# A nanobody against a GPW-like baseplate protein

The surface this nanobody covers is a helical face, lined with greasy, polar and charged side chains, and a neighbouring strand. Both belong to a putative phage-related baseplate assembly protein (GPW-like) from Campylobacterales. Every structure and outcome here is a model's prediction, with nothing measured at the bench.

Target sequence: MSYLITLEDSIKRILLTPLGTRVMLPTFGSKLHTLIDKRADQTWKLLFISYVYEALKKWEPRAKIRKAIPNIDAVSGEVTISLELESADANQIQKLEIVYASA

Starting nanobody: QVQLVESGGGLVQAGGSLRLSCAASGFNLGVWRMEWYRQAPGKEREGVAVIPMFGHGTRYADSVKGRFTISRDNAKNTVYLQMNSLKPEDTAVYYCNVEGFDDDGYVLDYWGQGTQVTVSA

Backbone model:
């Protein structure tokens, strides 16, 4: 099994799991759910980026985040996360697009 | 020129206290993530204390909980580590790390040079 495939799955699990929803590990996940239905201004964007970064820093130490950008489709309301990652075992940059919320 | 400069290390008796400072220049710490790490001889660098971005929910390594306190003073552009009830096992070089984002969403990451802390029995 490729480490990069496992890394993507780990990152999706971390970001898509609201904090407090895993009974045996309530600190696992992210606070991204607290930003749903809020106005998407610059403060929202900074909080979104920070919640992504802090969750991955805590739960996925094998990847170093270089860049994190939220994107919102103005019509559908879909939220995606564009990530650039540097893996711990390679000098390679990986780019991921993660759908956080579908309309 | 961006710099982080640690100070306040030294030799102290077991049970004693030290306060480490990490002064930032060339940028403002603001709401950036702030962390202290330490590295003892022959060991991997380990995280000791962190202030997450926007400052909510400081966290500590289990080995230092109740003894160490991380804080910041934005007016002085400085992060601190108050270390109480020091033990010989706390002997290490202590490093300051700060992380934030630029306007394009790229991570910015700065490290200090380290300050030695030595705790005698």
């Amino acid at each position: 099994m490729s480490y990069l495939i496992t890394l993507e799955d780990s990152i999706k699990r971390i970001l898509l799991t609201p904090l407090g929803t895993r009974v045996m590990l309530p600190t696992f996940g992210s606070k991204l759910h607290t930003l749903i239905d809020k106005r998407a201004d610059q403060t929202w964007k900074l909080l979104f980026i920070s919640y992504v970064y802090e969750a991955l820093k805590k739960w996925e130490p094998r990847a170093k985040i270089r860049k994190a950008i939220p994107n919102i489709d103005a019509v559908s309301g879909e939220v995606t996360i564009s990530l650039e990652l540097e893996s711990a075992d390679a000098n390679q940059i990986q780019k991921l697009e993660i759908v956080y919320a579908s309309a | 020129q961006v710099q982080l400069v640690e100070s306040g290390g030294g030799l102290v008796q077991a049970g004693g206290s030290l306060r480490l400072s990490c002064a930032a220049s060339g940028f403002n710490l603001g709401v950036w993530r702030m962390e202290w790490y330490r590295q003892a001889p022959g060991k991997e660098r380990e995280g000791v204390a962190v202030i997450p971005m926007f400052g909510h929910g400081t966290r500590y390594a289990d080995s230092v909980k109740g003894r160490f306190t991380i804080s910041r003073d934005n007016a002085k552009n400085t992060v601190y580590l108050q270390m109480n009830s020091l033990k010989p096992e706390d002997t290490a070089v202590y490093y300051c790390n700060v992380e934030g984002f630029d306007d394009d969403g790229y991570v910015l990451d700065y490290w200090g040079q380290g300050t030695q802390v030595t705790v005698s029995a």

Numbering is sequential along each chain rather than by an antibody scheme, and residues are the binder's unless marked as the target's. Each mutant is compared with the parent sequence, the best design so far.

## The helical face and the strand beside it

Q: In CDR2, Pro52 rests on target Glu54; in CDR3, Asp109 forms a salt bridge with target Lys64. Any predicted binding penalty from Pro52→Leu with Asp109→Ser?

A: None; the model gives a bonus, and both changes enter the parent sequence. Leu52 still meets target Glu54, while Ser109 has no steady partner. Arg33 gains contact with target Tyr53, and His56 with target Leu47. Better packing may outweigh the lost bridge, though neither change is tested alone.

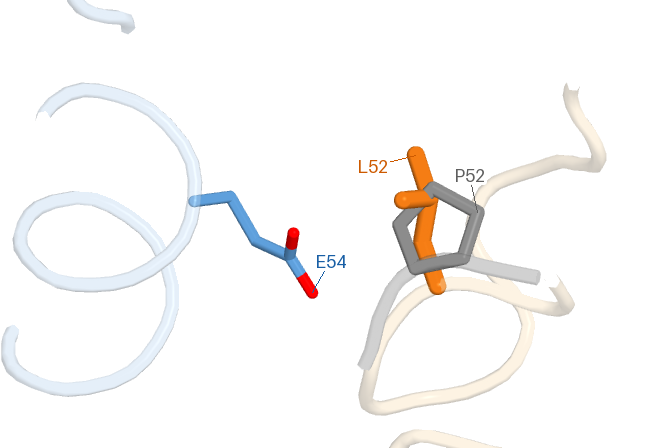
Pro52→Leu beside target Glu54, with the old side chain gray, the new one orange and target residues blue. Here and below, any dashes link polar atoms that lie close in one sampled model; only those that persist from model to model count as bonds in the text.

Q: Tyr106 lies against target Arg66 and Lys67. If we make Tyr106→Asn, do we lose predicted affinity?

A: Yes, predicted affinity falls. Asn106 reaches only target Lys67, and Arg33 and Glu99 stop packing against target Tyr53. Asparagine may be too short to cover the strand's long side chains.

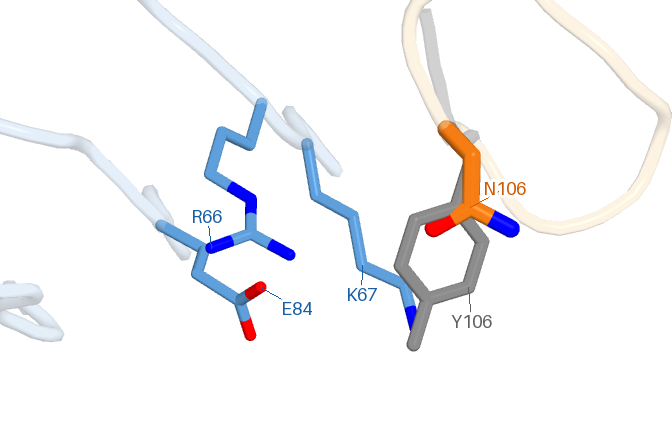
Tyr106→Asn with target Arg66, Lys67 and Glu84.

Q: Leu52 contacts target Glu54, and Phe101 contacts target Ile49 and Tyr53. Evaluate the effect of Leu52→Tyr with Phe101→Tyr on modelled affinity.

A: Modelled affinity decreases sharply, and no reliable complex emerges. Extra bulk at 52 or a hydroxyl in a greasy site could be responsible.

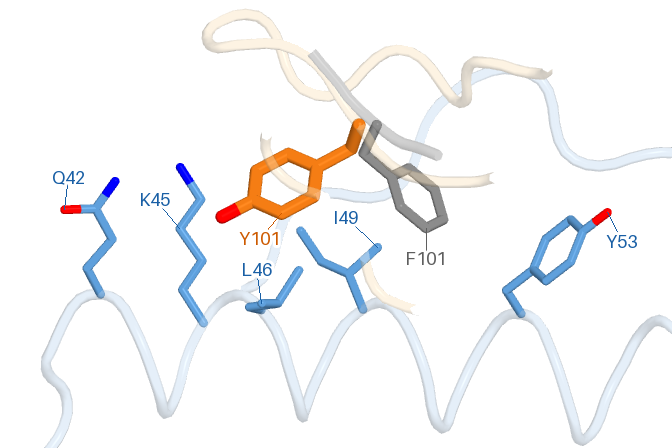
Phe101→Tyr among target residues including Ile49 and Tyr53.

Q: Asp104 only grazes target Lys67 and Ile69. What is Asp104→Glu likely to do to predicted binding?

A: Likely nothing, and the parent sequence stays. Glu104 is just as peripheral, and losing the contact between His56 and target Leu47 has no evident cost.

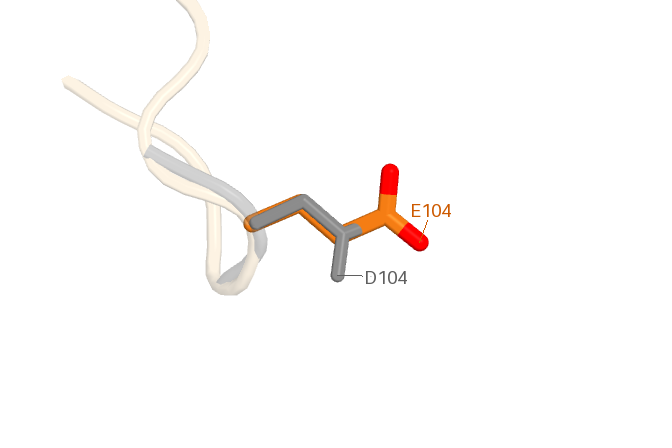
Asp104→Glu, with no target residue near enough to draw.

Q: Glu99 touches and hydrogen-bonds to target Tyr53, and pairs with target Lys57; Leu52 meets target Glu54. What would you expect Leu52→Tyr with Glu99→Tyr to do to binding strength?

A: Probably weaken it greatly, since the model cannot settle on a pose. Tyrosine cannot supply Glu99's charge, but crowding at 52 is also plausible.

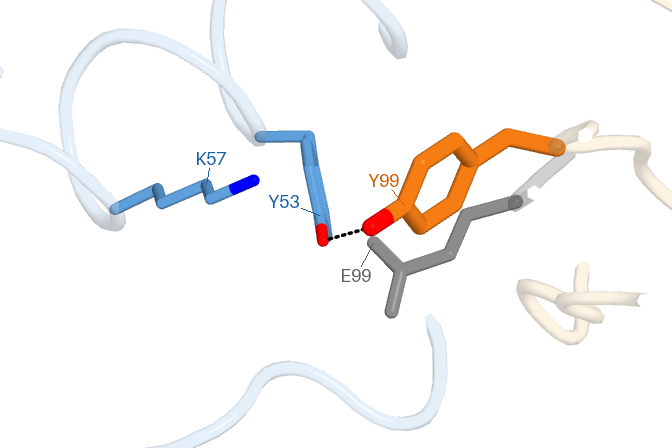
Glu99→Tyr with target Tyr53 and Lys57.

Q: True or false: Leu52→Asn, at the contact with target Glu54, would cost some predicted binding.

A: True, the model loses binding. Asn52 keeps that contact, so the contacts explain little. Leucine's nonpolar surface may better suit the hydrocarbon stem of the glutamate.

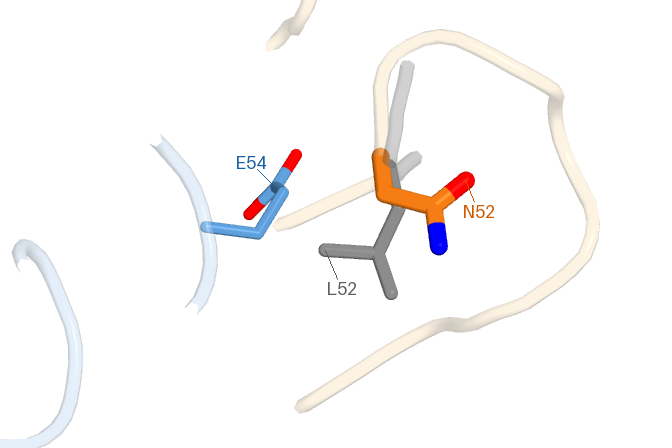
Leu52→Asn beside target Glu54.

Q: Any predicted penalty from Asp104→Asn, which removes a charge just brushing target Lys67 and Ile69?

A: None predicted, and no bonus either, so Asp104 stays. Asn104 is equally marginal, suggesting that charge matters little here.

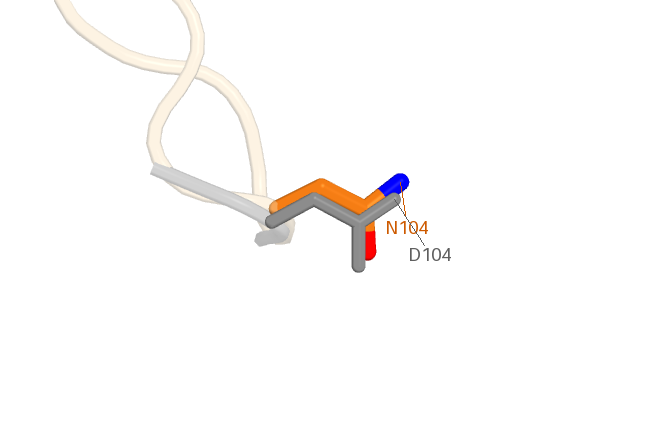
Asp104→Asn, with no target residue close enough to show.

Q: Met53 lies on target Ser50 and Tyr53, its backbone hydrogen-bonded to target Glu54. Tyr106 covers target Arg66 and Lys67. If we make Met53→Arg and Tyr106→Leu, do we lose modelled affinity?

A: Yes, modelled affinity falls steeply, with no trustworthy pose. Burying arginine's charge could be costly, but its effect cannot be separated from leucine's.

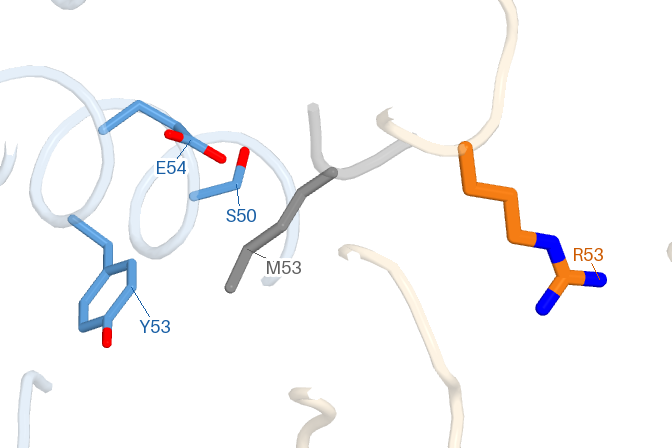
Met53→Arg laid onto the parent's pose, with target Ser50, Tyr53 and Glu54.

Q: Val107 contacts target Tyr53, Ile65 and Arg66, and pairs backbone to backbone with that arginine. Evaluate the effect of Val107→Phe on predicted affinity.

A: Predicted affinity increases, and Phe107 is carried forward. It keeps the backbone bond and its contacts with target Tyr53 and Arg66, while Phe101 takes over target Ile65. Tyr106 gains a hydrogen bond to target Lys67, although Arg33 and Glu99 lose packing on target Tyr53. The ring probably fills the space between helix and strand better.

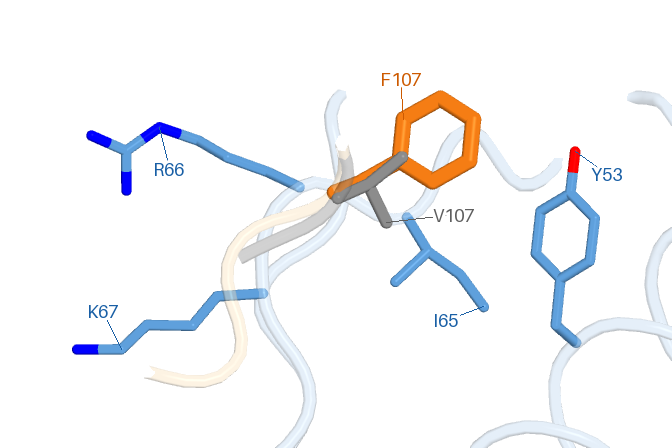
Val107→Phe with target Tyr53, Ile65, Arg66 and Lys67.

## CDR1, CDR2 and CDR3 around the helix

Q: Phe54 sits on target Leu46, Leu47 and Ser50. What is Phe54→Pro likely to do to modelled binding?

A: Likely enhance it, and Pro54 joins the parent sequence. The ring's contacts give way to a backbone hydrogen bond with target Ser50. Gly55 now bonds to target Lys31, Val31 reaches target Leu46, and His56 meets target Glu54. A compact, rigid proline may let the loop settle closer.

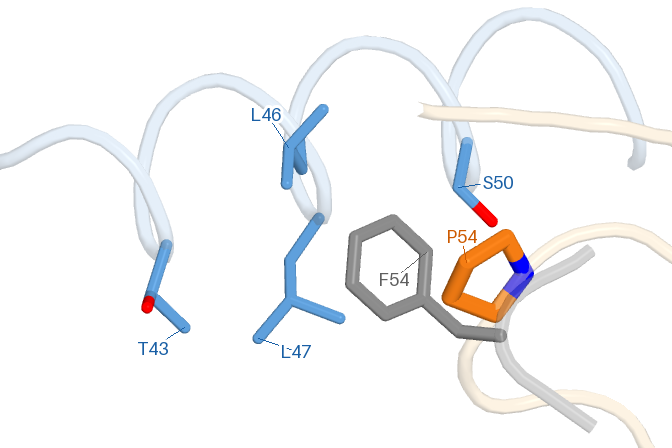
Phe54→Pro with target Thr43, Leu46, Leu47 and Ser50.

Q: Gly30 in CDR1 has no steady partner, while Phe107 lies on target Tyr53 and Arg66. What would you expect from Gly30→Lys with Phe107→Gly?

A: Probably much weaker binding, in a shifted pose. Lys30 reaches target Leu46 and Gly107 keeps the backbone pairing, but Arg33 loses its salt bridge to target Glu54. The missing ring is a plausible cause, though not an isolated one.

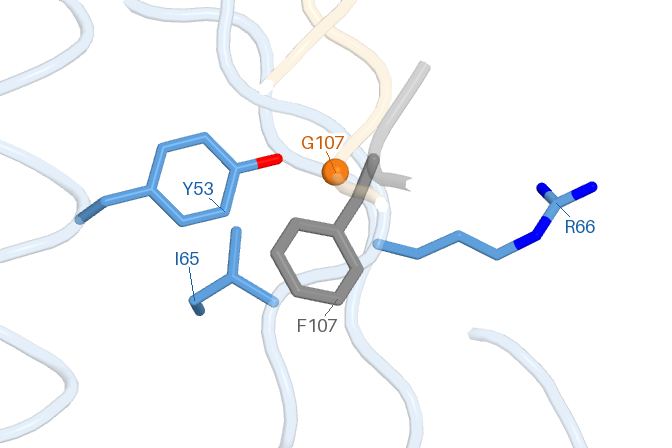
Phe107→Gly with target Tyr53, Ile65 and Arg66.

Q: Gly30 and Ser109 lack steady contacts; Tyr106 touches and hydrogen-bonds to target Lys67. True or false: Gly30→Asp, Tyr106→Gln and Ser109→Asp together would cost predicted binding.

A: False; predicted binding improves, and all three are kept. Asp30 skims target Gln42 and Leu46, Gln106 rests on target Lys67, and Asp109 finds no lasting partner. Arg33 adds packing against target Glu54. These modest differences do not reveal which change helps.

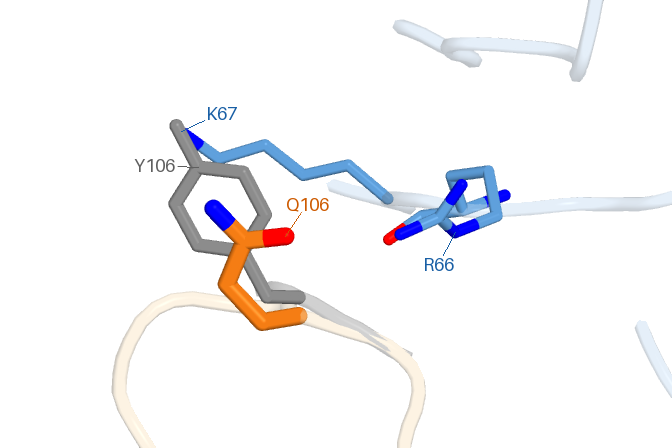
Tyr106→Gln with target Arg66 and Lys67.

Q: The backbones of Pro54 and Gly55 bond to target Ser50 and Lys31, respectively. Any modelled penalty from Pro54→Gln with Gly55→Ser?

A: Yes, a large modelled penalty. Both bonds disappear, as does one from His56 to target Ser50. Gln54 hardly reaches the helix, and Ser55 has no steady contact. The turn may depend on proline's rigidity, glycine's freedom, or both.

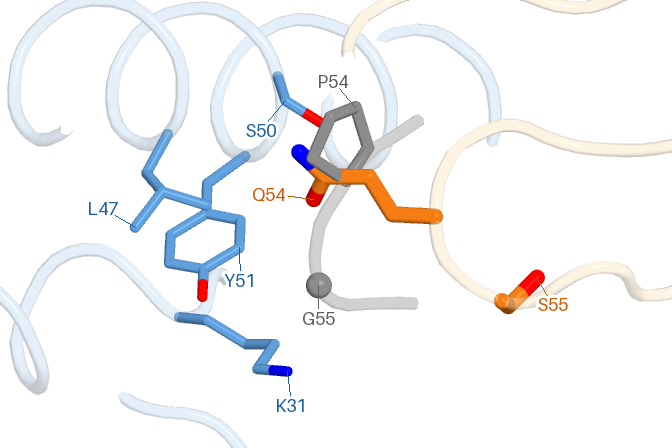
Pro54→Gln and Gly55→Ser with target Lys31, Leu47, Ser50 and Tyr51.

Q: Leu52 meets target Glu54, and Gly105 pairs with the backbone of target Ala68. Phe107 now contacts target Ile65 as well as Tyr53 and Arg66. If we make Leu52→Phe, Gly105→Leu and Phe107→Tyr, do we lose predicted affinity?

A: Yes, predicted affinity drops heavily, and the placement becomes uncertain. Each change adds bulk, so any could crowd the interface.

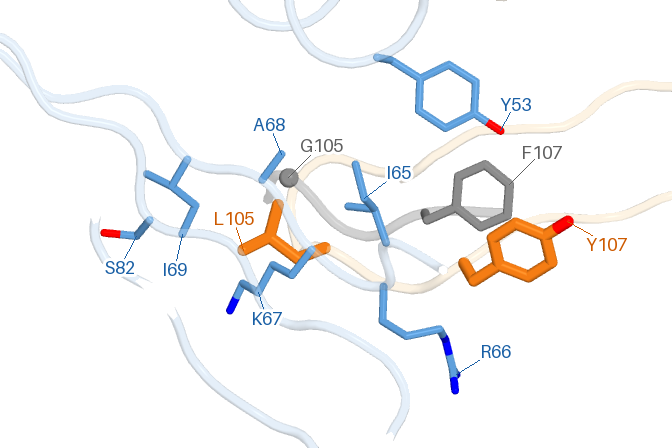
Phe107→Tyr and Gly105→Leu laid onto the parent's pose, near target Tyr53 and the stretch from Ile65 to Ile69.

Q: Glu99 bonds to target Tyr53 and Lys57, and Phe107 spans helix and strand. Evaluate the effect of Glu99→Tyr with Phe107→Met on computed affinity.

A: Computed affinity decreases greatly, with no dependable pose. Both mutants carrying Tyr99 fare badly, hinting that the acid matters, but each includes another change.

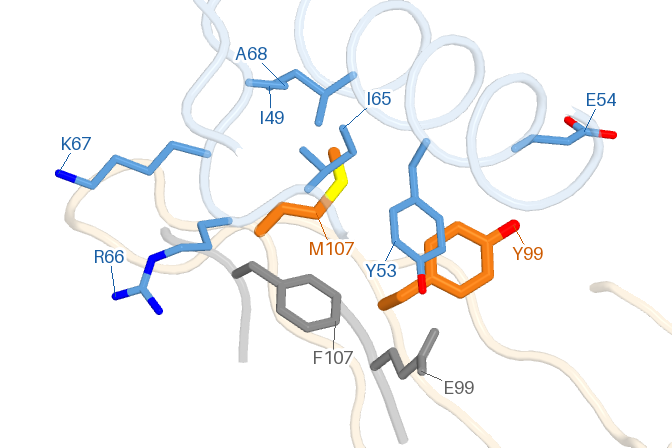
Phe107→Met and Glu99→Tyr among target residues including Tyr53, Ile65 and Arg66.

Q: Leu52 rests on target Glu54, and Gly55 bonds to target Lys31. What is Leu52→Asp with Gly55→Pro likely to do to predicted binding?

A: Likely diminish it severely. Asp52 loses steady contact, Pro55 trades the bond for packing on target Leu47 and Tyr51, and Arg33's salt bridge breaks. Repulsion between acids or a distorted turn could explain this.

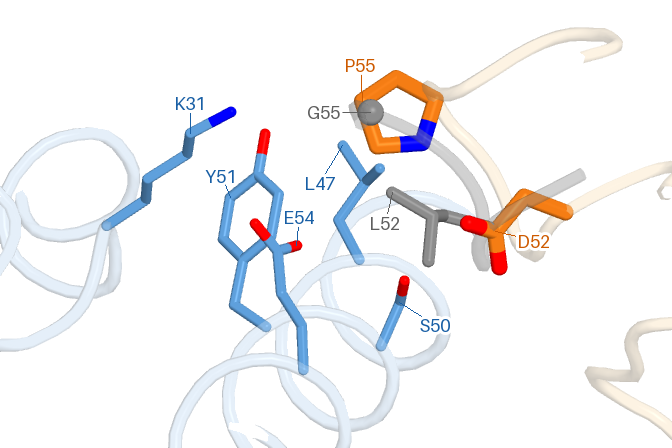
Gly55→Pro and Leu52→Asp with target Lys31, Leu47, Ser50, Tyr51 and Glu54.

## Packing across helix and strand

Q: Met53 covers target Ser50, Tyr53 and Glu54, and Gln106 touches target Lys67. What would you expect Met53→Tyr with Gln106→Tyr to do to binding strength?

A: Probably weaken it greatly. The binder's new Tyr53 keeps methionine's contacts, and Tyr106 adds target Arg66 and a hydrogen bond to target Lys67. However, Val31 and Arg33 lose packing against the helix. Earlier parents accommodate Tyr106, so the ring at 53 may be displacing CDR1, though this remains an inference.

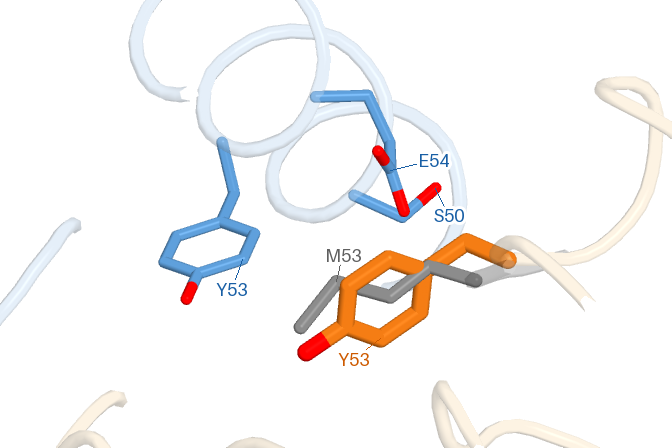
Met53→Tyr with target Ser50, Tyr53 and Glu54.

Q: Asp30 skims target Gln42 and Leu46, Leu52 meets target Glu54, and Phe107 lies on target Tyr53, Ile65 and Arg66. True or false: Asp30→Gly, Leu52→Pro and Phe107→Val would cost modelled binding.

A: True, much of the modelled binding is lost, and no convincing complex forms. All three restore starting residues, so the changes retained at 54 and 106 may rely on at least one of those undone.

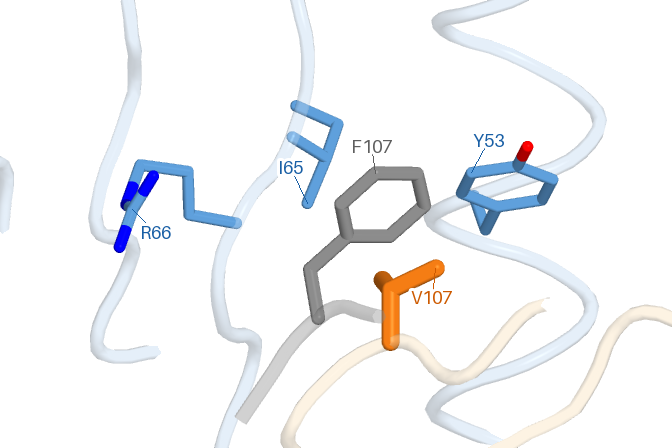
Phe107→Val with target Tyr53, Ile65 and Arg66.

Q: Phe101 nestles among target Ile49, Tyr53, Ile65 and Ala68. Any predicted penalty from Phe101→Leu?

A: Yes, a severe predicted penalty, with no reliable pose. Leucine is also hydrophobic, so this site probably needs the ring's size and flat shape.

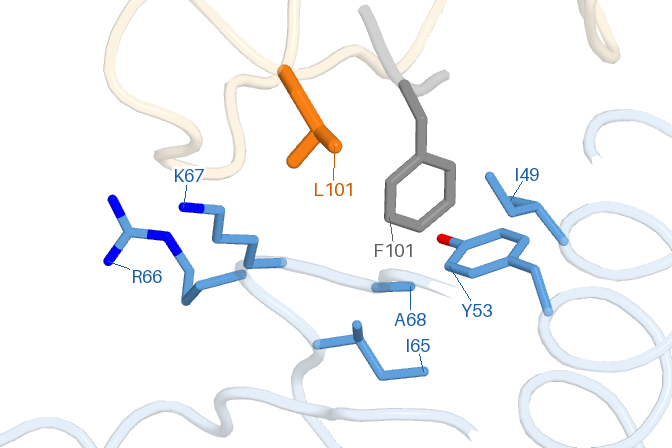
Phe101→Leu laid onto the parent's pose, near target Ile49, Tyr53, Ile65 and Ala68.

## What this target wants

The best design differs from the start by Gly30→Asp, Pro52→Leu, Phe54→Pro, Tyr106→Gln and Val107→Phe. It is predicted to bind far better, with a confidently modelled interface.

Best design: QVQLVESGGGLVQAGGSLRLSCAASGFNLDVWRMEWYRQAPGKEREGVAVILMPGHGTRYADSVKGRFTISRDNAKNTVYLQMNSLKPEDTAVYYCNVEGFDDDGQFLDYWGQGTQVTVSA

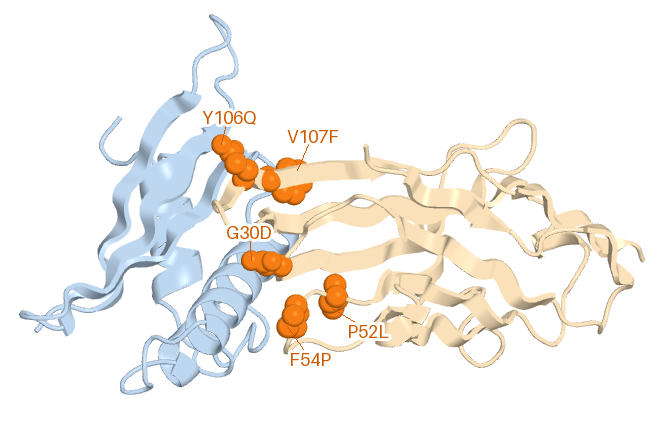
The final complex, with the target pale blue, the binder pale orange and side chains that differ from the start as orange spheres.

The predictions favor phenylalanines at 101 and 107, around target Tyr53 and Ile65, with backbone bonds from positions 105 and 107 to the target strand. Along the helix, they favor nonpolar Leu52 and Met53, followed by a Pro54–Gly55 turn whose backbone bonds to target Ser50 and Lys31. The best model also pairs Arg33 with target Glu54 and Glu99 with target Lys57, although neither is changed alone. Position 104 accepts Asp, Glu or Asn, and 106 can carry Tyr or Gln.

The clearest choices to avoid are leucine at 101 and asparagine at 52 or 106. With less certainty, since these changes come in combinations, the predictions also disfavor rings or charges at 52 and 53, tyrosine at 99, and replacing the Pro54–Gly55 turn.